# Reading a minibinder's interface with YbeY

The target, endoribonuclease YbeY from Microbacteriaceae: MIDINNESGVELDEQVVLRLVQHNLAALHVSPDAELAIVFVDEPAMEQLHVQWMDLPGPTDVMSFPMDELRPGSADLPTPPGLLGDIVVCPQVAITQAETAGHGLMDEVCLLTTHGLLHLLGYDHALPEEERAMFGLQRELLASFATAERRRRRA

The starting design, a 90-residue minibinder: MSEEIKEWMILIQLMILLKRAKRRNPGNPELEEILELVKHLKRAKDDEELDKIAEEIYKKIKEANIDPEVKEMLIYLLTEYIRLRKERRQ

Modelled complex:
């Protein structure tokens, strides 16, 4: 079950977020019965979490709080159902990053949500090899989602 | 901030503290049991089930072989979560 809560005060297309996460979980061979929450929060709430979890000041763009520490599966051995955890995104920060990157807010939200999901599934970028693998996969997931969305709209 | 997001924030703080405690106390089965019970607490359907699960968590925290200051903070966060959860249902 994918639970989406927007407490940020910024208007977002939550159906795009839902479809994105469903697409990514399927691509990563995670059970459709896996549970996760995506929470959109304002800057004060994100700063509170960022200080408490990372001991760093200011809001950040996305944080992930894994629960069962599940990992991606394969077509022959899908990841079983479980509690993935929570992804927290600050759309106010995402607005600024989207402007700098030259793309729309929802593009940035999809990027940050995908990034957070990969962290819930155990990807990290502490080492250069890990960084290349994680960001490579991130790009592939976003590209395949964009293709799937274009096909959905033509249908 | 809505009461739902305040409740969620307290639960996240509780989970963060539990995971930090697990890292500082590797192989402590009591902390793993507490973590699992907190997951069930989130899914409680009514106040009776909520109280029953919470009572078990309180007992396990008090019995756990961990830092007393961590116990105190866990108890505080759990108590606040239960209060907010019950206020939301009214």
């Amino acid at each position: 079950m994918i639970d989406i809560n927007n407490e940020s005060g910024v208007e977002l297309d939550e159906q795009v977020v839902l479809r994105l996460v469903q697409h990514n979980l399927a691509a990563l061979h995670v059970s459709p019965d896996a549970e996760l929450a995506i929470v959109f929060v304002d800057e004060p709430a994100m700063e509170q979490l960022h200080v408490q979890w990372m001991d760093l000041p200011g809001p950040t763009d996305v944080m992930s709080f894994p629960m069962d520490e599940l990992r991606p599966g394969s077509a022959d051995l899908p990841t079983p159902p479980g509690l993935l955890g929570d992804i927290v995104v600050c759309p106010q920060v995402a607005i600024t990053q989207a402007e700098t990157a030259g793309h729309g807010l929802m593009d940035e939200v999809c990027l940050l949500t995908t990034h957070g999901l990969l962290h819930l599934l155990g990807y990290d970028h502490a080492l250069p090899e890990e960084e290349r693998a994680m960001f490579g996969l991130q790009r592939e997931l976003l590209a395949s989602f964009a293709t799937a969305e274009r096909r959905r709209r033509r249908a | 901030m809505s009461e739902e997001i305040k409740e969620w924030m307290i639960l996240i703080q509780l989970m963060i503290l539990l995971k930090r405690a697990k890292r500082r106390n590797p192989g402590n089965p009591e902390l793993e049991e507490i973590l699992e019970l907190v997951k069930h607490l989130k899914r409680a359907k009514d106040d009776e089930e909520l109280d029953k699960i919470a009572e078990e968590i309180y007992k396990k925290i008090k019995e756990a072989n961990i830092d007393p200051e961590v116990k105190e903070m866990l108890i505080y966060l759990l108590t606040e979560y239960i209060r907010l959860r019950k206020e939301r249902r009214q």

The site on the target combines strand residues such as Val39, Phe65 and Asp86, a helical stretch including Leu49, Gln52 and Trp53, and loop residues such as Glu7, Asp55, Met67 and Asp68. All structures and outcomes here are computed predictions, and none is a laboratory measurement.

Each step makes replacements in the binder and is compared with the baseline, the best design so far. The first baseline is the starting design, which has no reliable placement on the target.

## Glu36 to Ala

Q: What does Glu36 to Ala do in the binder's second helix?

A: Predicted affinity is about the same, so the baseline stays. Neither version docks convincingly, leaving no contacts to compare.

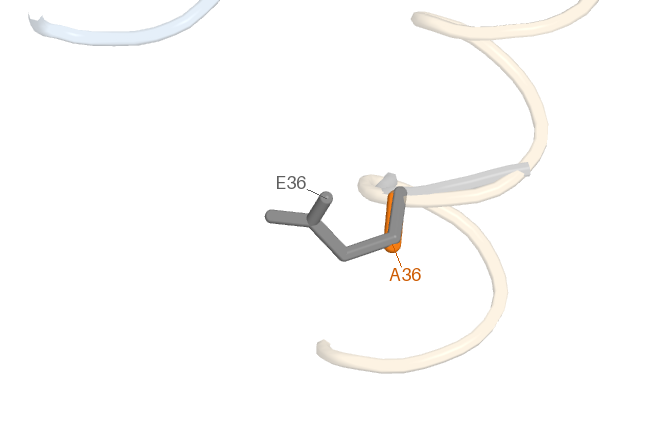
Glu36 to Ala, with the old binder laid onto the new pose, the old side chain gray and the new orange; target residues, blue in these close-ups, are too distant to be drawn. Only one of the repeated predictions is pictured each time, with dashes for its possible hydrogen bonds; the description keeps to bonds found in a majority of the models.

## Gln13 to Tyr and Met73 to Glu

Q: What about Gln13 to Tyr in the first helix, with Met73 to Glu in the fourth?

A: The pair is predicted to strengthen binding and becomes the baseline. A defined pose emerges, with Tyr13 resting against the target's Gln52, while Glu73 makes no lasting target contact. The ring may supply a useful contact surface, but either replacement could be responsible.

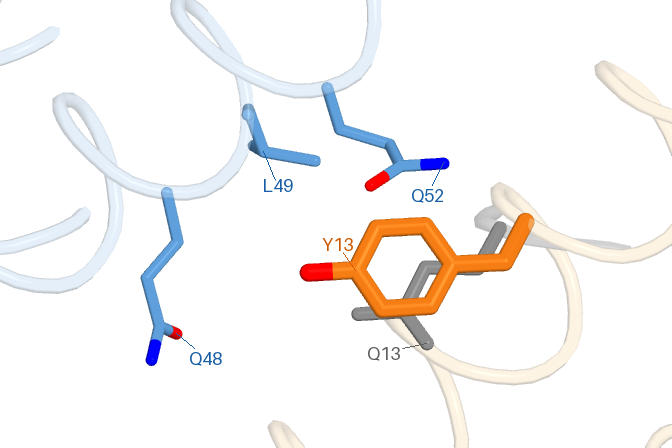
Gln13 to Tyr, with the target's Gln48, Leu49 and Gln52.

## Ser2 to Arg and Tyr13 to His

Q: How does Ser2 to Arg, near the N-terminus, fare alongside Tyr13 to His?

A: Predicted affinity is far lower, and the baseline stands. Ser2 hydrogen-bonds to the target's Glu7 and Tyr13 meets Gln52, but the variant has no dependable pose. The smaller, more polar histidine ring may fit poorly, though Arg2 could also be at fault.

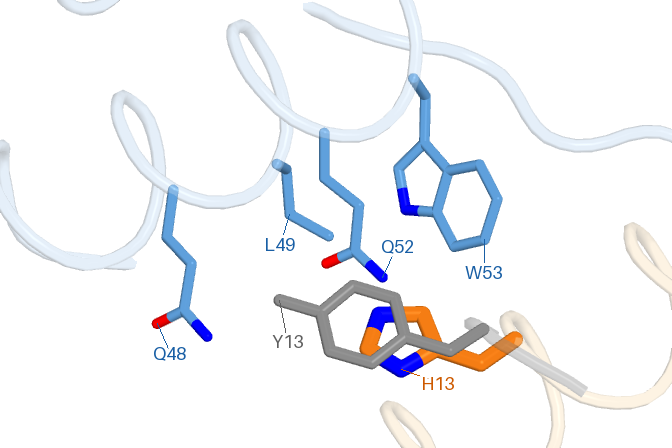
Tyr13 to His, with the target's Gln48, Leu49, Gln52 and Trp53.

## Met9 to Ile and Ile12 to Thr

Q: What follows from Met9 to Ile and Ile12 to Thr, a turn apart in the first helix?

A: This is a much poorer predicted binder and is set aside. In the baseline, Met9 lies against the target's Gln48 and Leu49, and Ile12 against Phe65. With a branched residue at one position and a polar one at the other, placement becomes uncertain, perhaps because hydrophobic packing suffers.

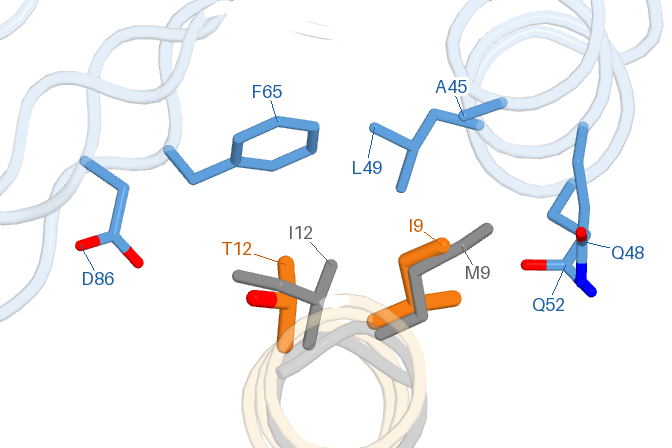
Met9 to Ile and Ile12 to Thr, with target residues including Gln48, Leu49 and Phe65.

## Arg20 to Lys

Q: Does Arg20 to Lys, farther along the first helix, matter?

A: It is predicted to strengthen binding and joins the baseline. Lysine keeps arginine's hydrogen bond to the target's Gln52 backbone, adding contact with Trp53 and a salt bridge to Asp55. Its slimmer tip may suit this spot better. Elsewhere, the binder's Ile16 gains Gln52 and Phe65, and its Tyr13 gains Leu49. Met9 leaves Gln48, while the binder's Glu4 and Glu36 no longer sit near acidic target residues.

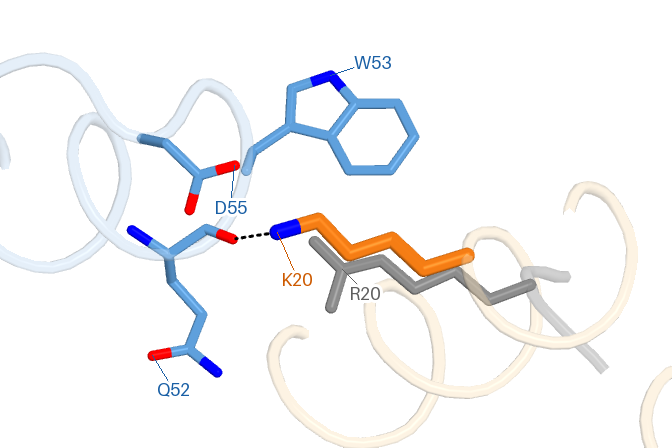
Arg20 to Lys, with the target's Gln52, Trp53 and Asp55.

## Glu4 to Arg and Ile5 to Tyr

Q: What happens with Glu4 to Arg and Ile5 to Tyr, early in the first helix?

A: The result is a better predicted binder, and both replacements carry forward. Glu4 has no persistent partner, whereas Arg4 forms a salt bridge with the target's Asp3. Ile5 reaches only the target's Glu7, while the larger Tyr5 also covers Val39 and Val41. Charge pairing and added nonpolar contact could each contribute.

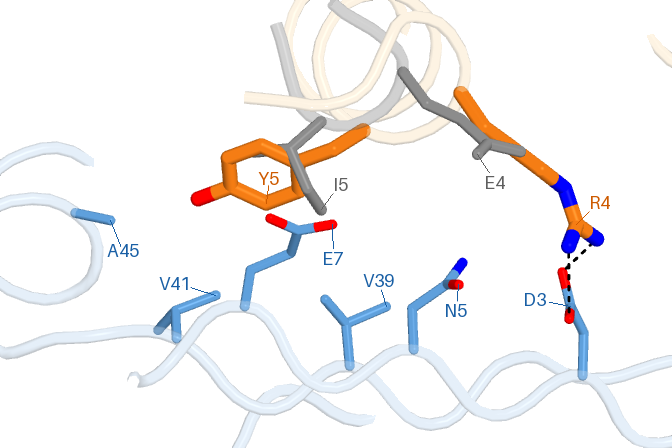
Glu4 to Arg and Ile5 to Tyr, with target residues including Asp3, Glu7, Val39 and Val41.

## Met9 to Asn and Lys20 to Leu

Q: How does the first helix respond to Met9 to Asn with Lys20 to Leu?

A: Predicted affinity drops sharply, so neither is kept. Met9 only grazes the target's Leu49, while Lys20 engages Gln52, Trp53 and Asp55. The variant lacks a trustworthy pose. Leucine cannot reproduce lysine's polar bonds, a plausible cause, but Asn9 may share the blame.

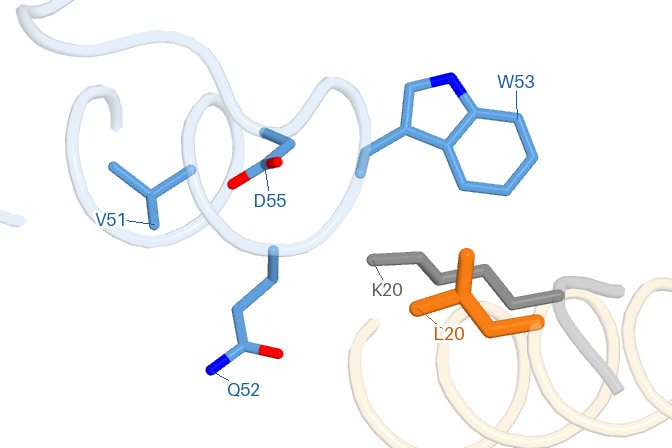
Lys20 to Leu, with the target's Val51, Gln52, Trp53 and Asp55.

## Arg43 to Met

Q: What is the effect of Arg43 to Met in the second helix?

A: Predicted binding is essentially unchanged, and Arg43 stays. Both side chains lean on the target's Leu83, but only arginine forms a salt bridge with its Glu35. That bridge seems to contribute little.

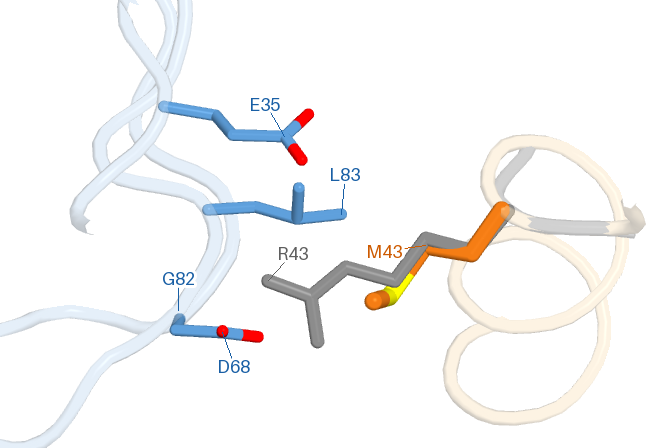
Arg43 to Met, with the target's Glu35, Asp68, Gly82 and Leu83.

## Ile12 to Ala

Q: What comes of Ile12 to Ala on its own?

A: It is predicted to weaken binding greatly and is discarded. Isoleucine fits against the target's Phe65 and Asp86, whereas alanine holds no target contact. The binder's Trp8 picks up Leu49, evidently without compensating. This single replacement suggests that position 12 needs nonpolar bulk.

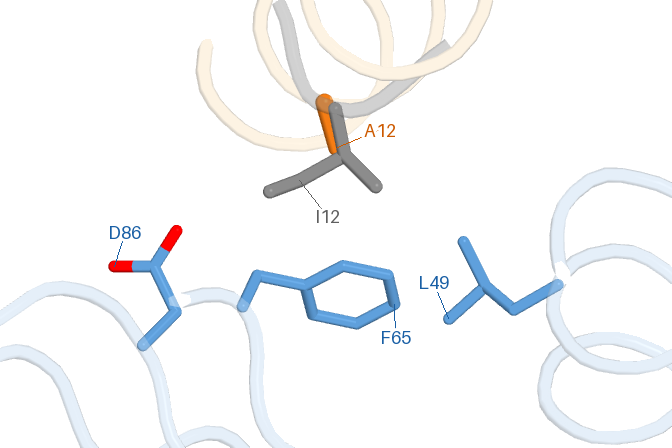
Ile12 to Ala, with the target's Leu49, Phe65 and Asp86.

## Ile16 to Leu

Q: What does Ile16 to Leu, an exchange of isomers in the first helix, do?

A: It gives a far poorer predicted binder, so Ile16 remains. Leucine still meets the target's Trp53 and Phe65 but loses Gln52. The binder's Tyr13 also leaves Gln52, Lys20 leaves Trp53, and Lys39 loses its salt bridge to Asp68. Moving a branch point apparently changes how the binder seats.

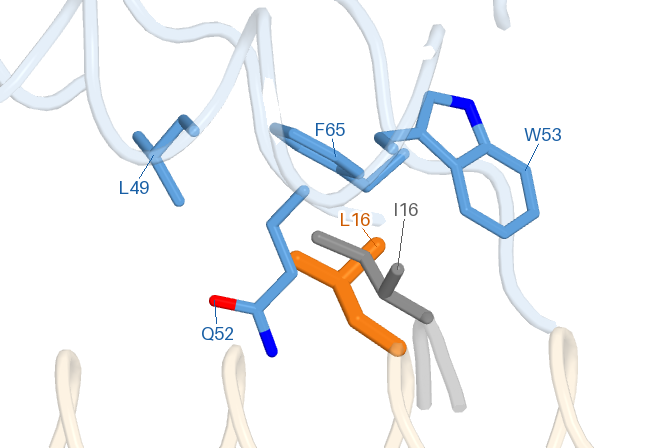
Ile16 to Leu, with the target's Leu49, Gln52, Trp53 and Phe65.

## Met1 to Phe and Arg23 to Met

Q: What about Met1 to Phe at the N-terminus, with Arg23 to Met in the first helix?

A: Predicted affinity hardly moves, and the baseline holds. Met1 has no regular partner, and Phe1 merely brushes the target's Glu7. Met23 lies against Trp53 as Arg23 does, suggesting that this contact needs a long side chain more than a charge.

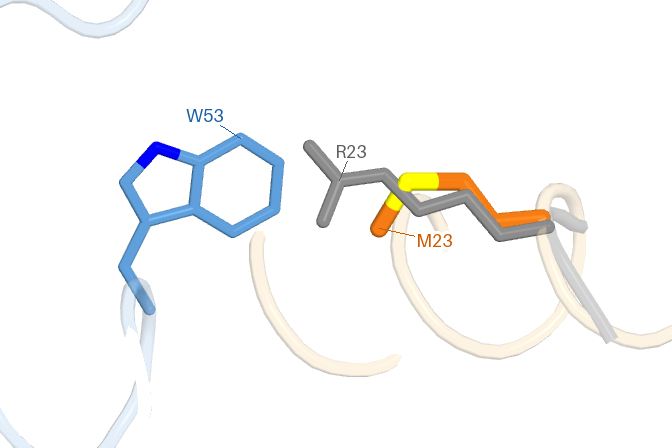
Arg23 to Met, with the target's Trp53.

## Arg4 to His and Lys20 to Phe

Q: How do Arg4 to His and Lys20 to Phe fare together?

A: They are predicted to weaken binding severely and are dropped. Arg4 and Lys20 pair with the target's Asp3 and Asp55, respectively, and the variant has no settled position. Histidine is mostly neutral and phenylalanine uncharged, so losing either salt bridge might account for this.

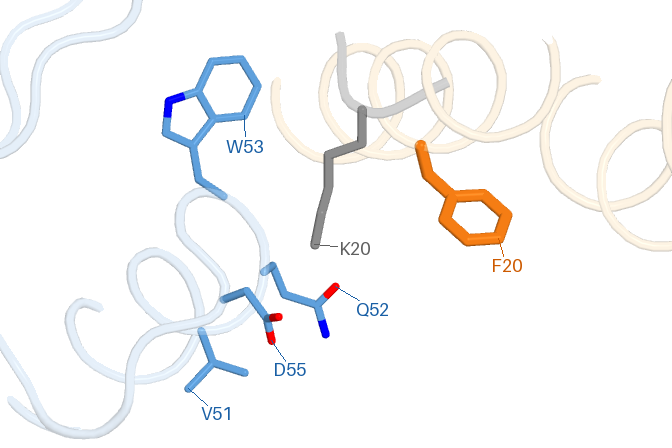
Lys20 to Phe, with the target's Val51, Gln52, Trp53 and Asp55.

## Lys39 to Glu

Q: What does Lys39 to Glu, a charge reversal in the second helix, bring?

A: Predicted affinity is lower, and Lys39 is retained. Lysine touches the target's Met67, hydrogen-bonds to its backbone and forms a salt bridge with Asp68. Glutamate keeps only the packing and puts a negative charge beside Asp68, which probably repels it. The binder's Ile12 also loses Asp86, and Tyr13 trades Leu49 for Gln48.

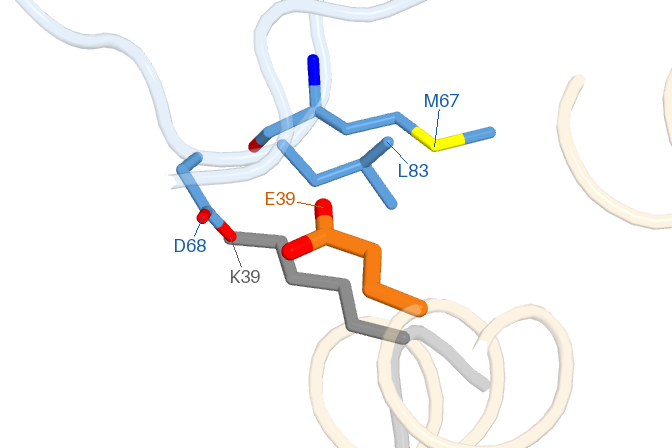
Lys39 to Glu, with the target's Met67, Asp68 and Leu83.

## Lys39 to Arg

Q: And Lys39 to Arg?

A: This is also a poorer predicted binder, leaving the baseline in place. Arginine reproduces lysine's contacts with the target's Met67 and Asp68, while the binder's Lys42 loses Met67 and Tyr13 gains Gln48. The contacts offer no clear explanation, but positive charge alone seems insufficient.

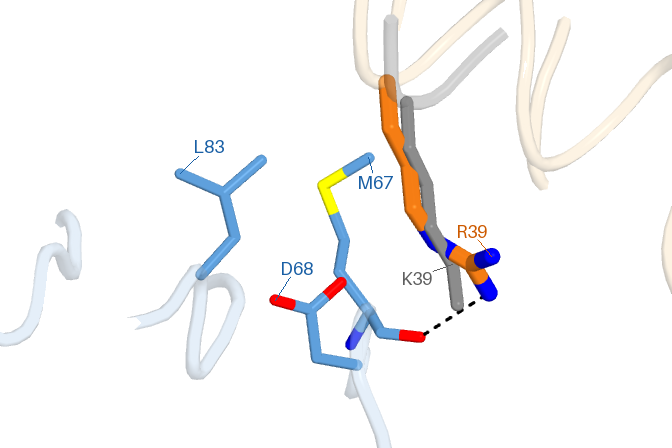
Lys39 to Arg, with the target's Met67, Asp68 and Leu83.

## Ile12 to Lys and Lys20 to Val

Q: Where does Ile12 to Lys, combined with Lys20 to Val, lead?

A: Predicted affinity falls steeply, and both are rejected. The baseline's Ile12 meets the target's Phe65 and Asp86, and Lys20 bonds to Gln52 and Asp55, but the variant cannot be placed reliably. Lys12 may bring charge to a spot that prefers nonpolar bulk, and valine cannot make the polar bonds. Their effects cannot be separated.

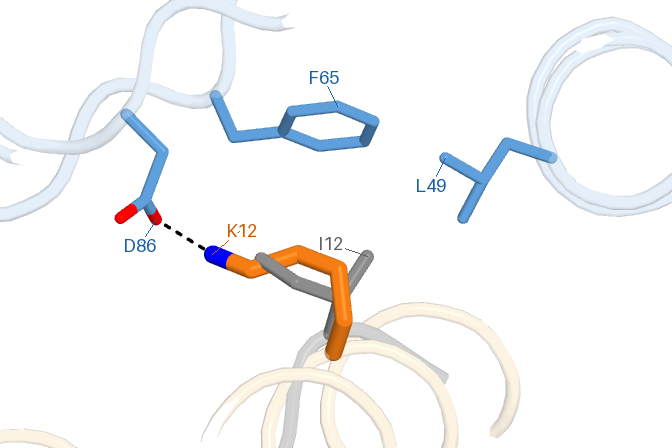
Ile12 to Lys, with the target's Leu49, Phe65 and Asp86.

## Trp8 to Thr

Q: What results from Trp8 to Thr in the first helix?

A: It is predicted to strengthen binding greatly and becomes the baseline. Tryptophan contacts the target's Val39, Asp86 and Val88 and hydrogen-bonds to Asp86, while threonine keeps only Val39. The binder's Ser2 also loses a hydrogen bond to Glu7, and Lys39 its bridge to Asp68. However, the binder's Leu11 now reaches Met67, Tyr13 reaches Gln48, and Lys42 reaches Leu83. Perhaps the bulky ring keeps the rest of the binder from settling in.

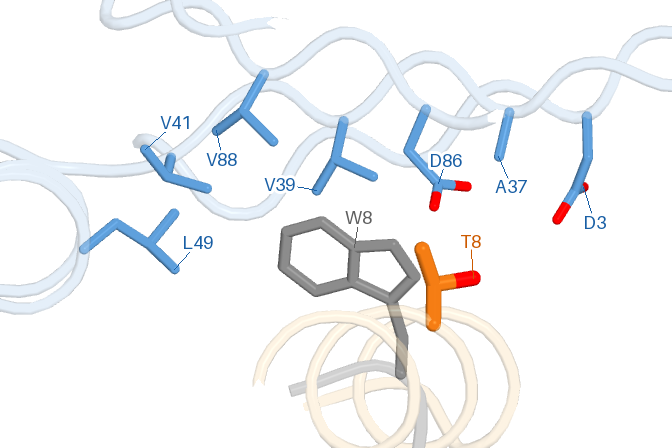
Trp8 to Thr, with target residues including Val39, Asp86 and Val88.

## Thr8 to Ala and Tyr13 to Leu

Q: How does Thr8 to Ala work out with Tyr13 to Leu?

A: Predicted binding weakens, so the baseline is kept. Ala8 only skims the target's Val39, which Thr8 rests against. Leu13 retains Leu49 but gives up tyrosine's contacts with Gln48 and Gln52. Both side chains shrink, and either loss of surface could matter.

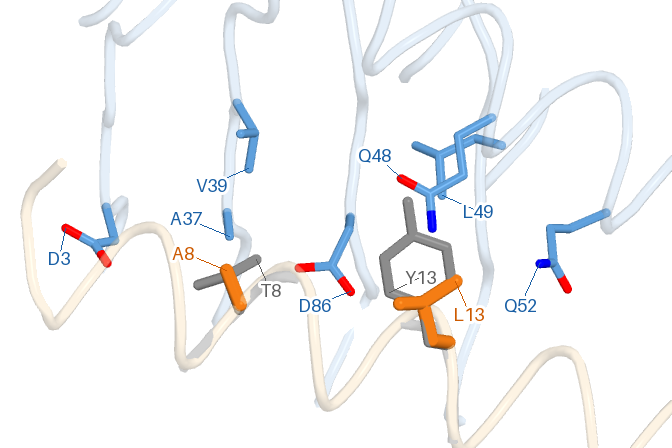
Thr8 to Ala and Tyr13 to Leu, with target residues including Val39, Gln48, Leu49 and Gln52.

## Met1 to Lys and Lys42 to Arg

Q: What do Met1 to Lys and, in the second helix, Lys42 to Arg do?

A: They make a poorer predicted binder and are not adopted. Lys1 keeps methionine's contact with the target's Glu7, adding a hydrogen bond to its backbone and a salt bridge to Asp42. Arg42 keeps lysine's contacts with Met67 and Leu83 and adds a bridge to Asp86. These gains leave the outcome unexplained.

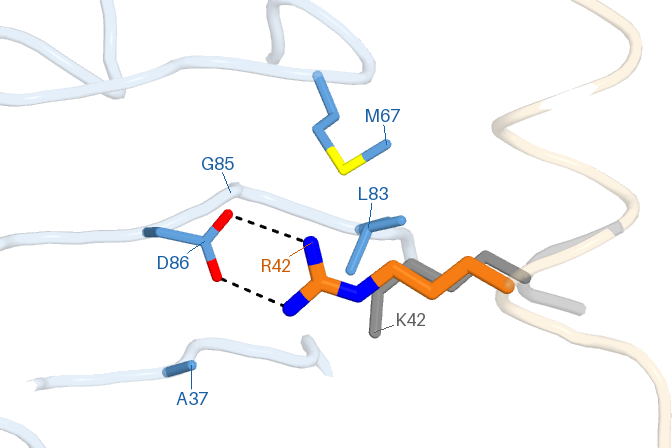
Lys42 to Arg, with target residues including Met67, Leu83 and Asp86.

## What this target wants

The best design overall carries Glu4 to Arg, Ile5 to Tyr, Trp8 to Thr, Gln13 to Tyr, Arg20 to Lys and Met73 to Glu. It is a far better predicted binder than the start, with a confidently modelled interface.

Its sequence: MSERYKETMILIYLMILLKKAKRRNPGNPELEEILELVKHLKRAKDDEELDKIAEEIYKKIKEANIDPEVKEELIYLLTEYIRLRKERRQ

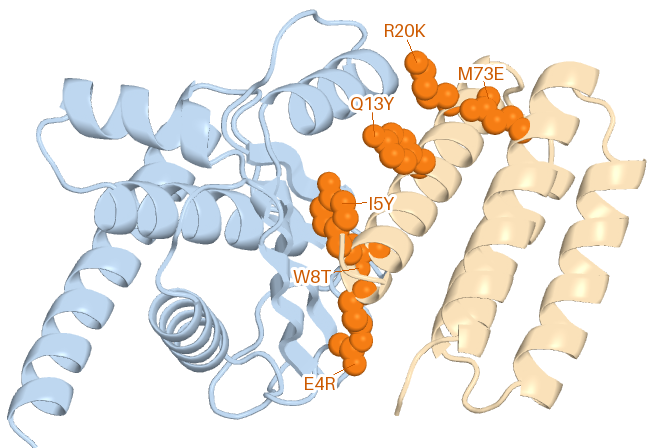
The final complex, with the target pale blue, the binder pale orange and side chains that differ from the start as orange spheres.

The predictions favor an interface carried mainly by the binder's first helix. They prefer isoleucine at positions 12 and 16 against the target's Phe65, a modest threonine at 8 against Val39, and lysine at 20 beside Gln52, Trp53 and Asp55. Arg4 by Asp3, Tyr5 over the strand valines and Tyr13 along the target's helix are also favored, though each was tested only alongside another replacement. The second helix supports the interface at the target's Met67 and Leu83, with lysine preferred at binder position 39 and methionine tolerated at 43.

The predictions argue against tryptophan at 8, alanine at 12, leucine at 16, and glutamate or arginine at 39. Every variant with a nonpolar residue at 20 also fares much worse, though always with a second replacement present. Overall, fit appears to matter more than extra salt bridges.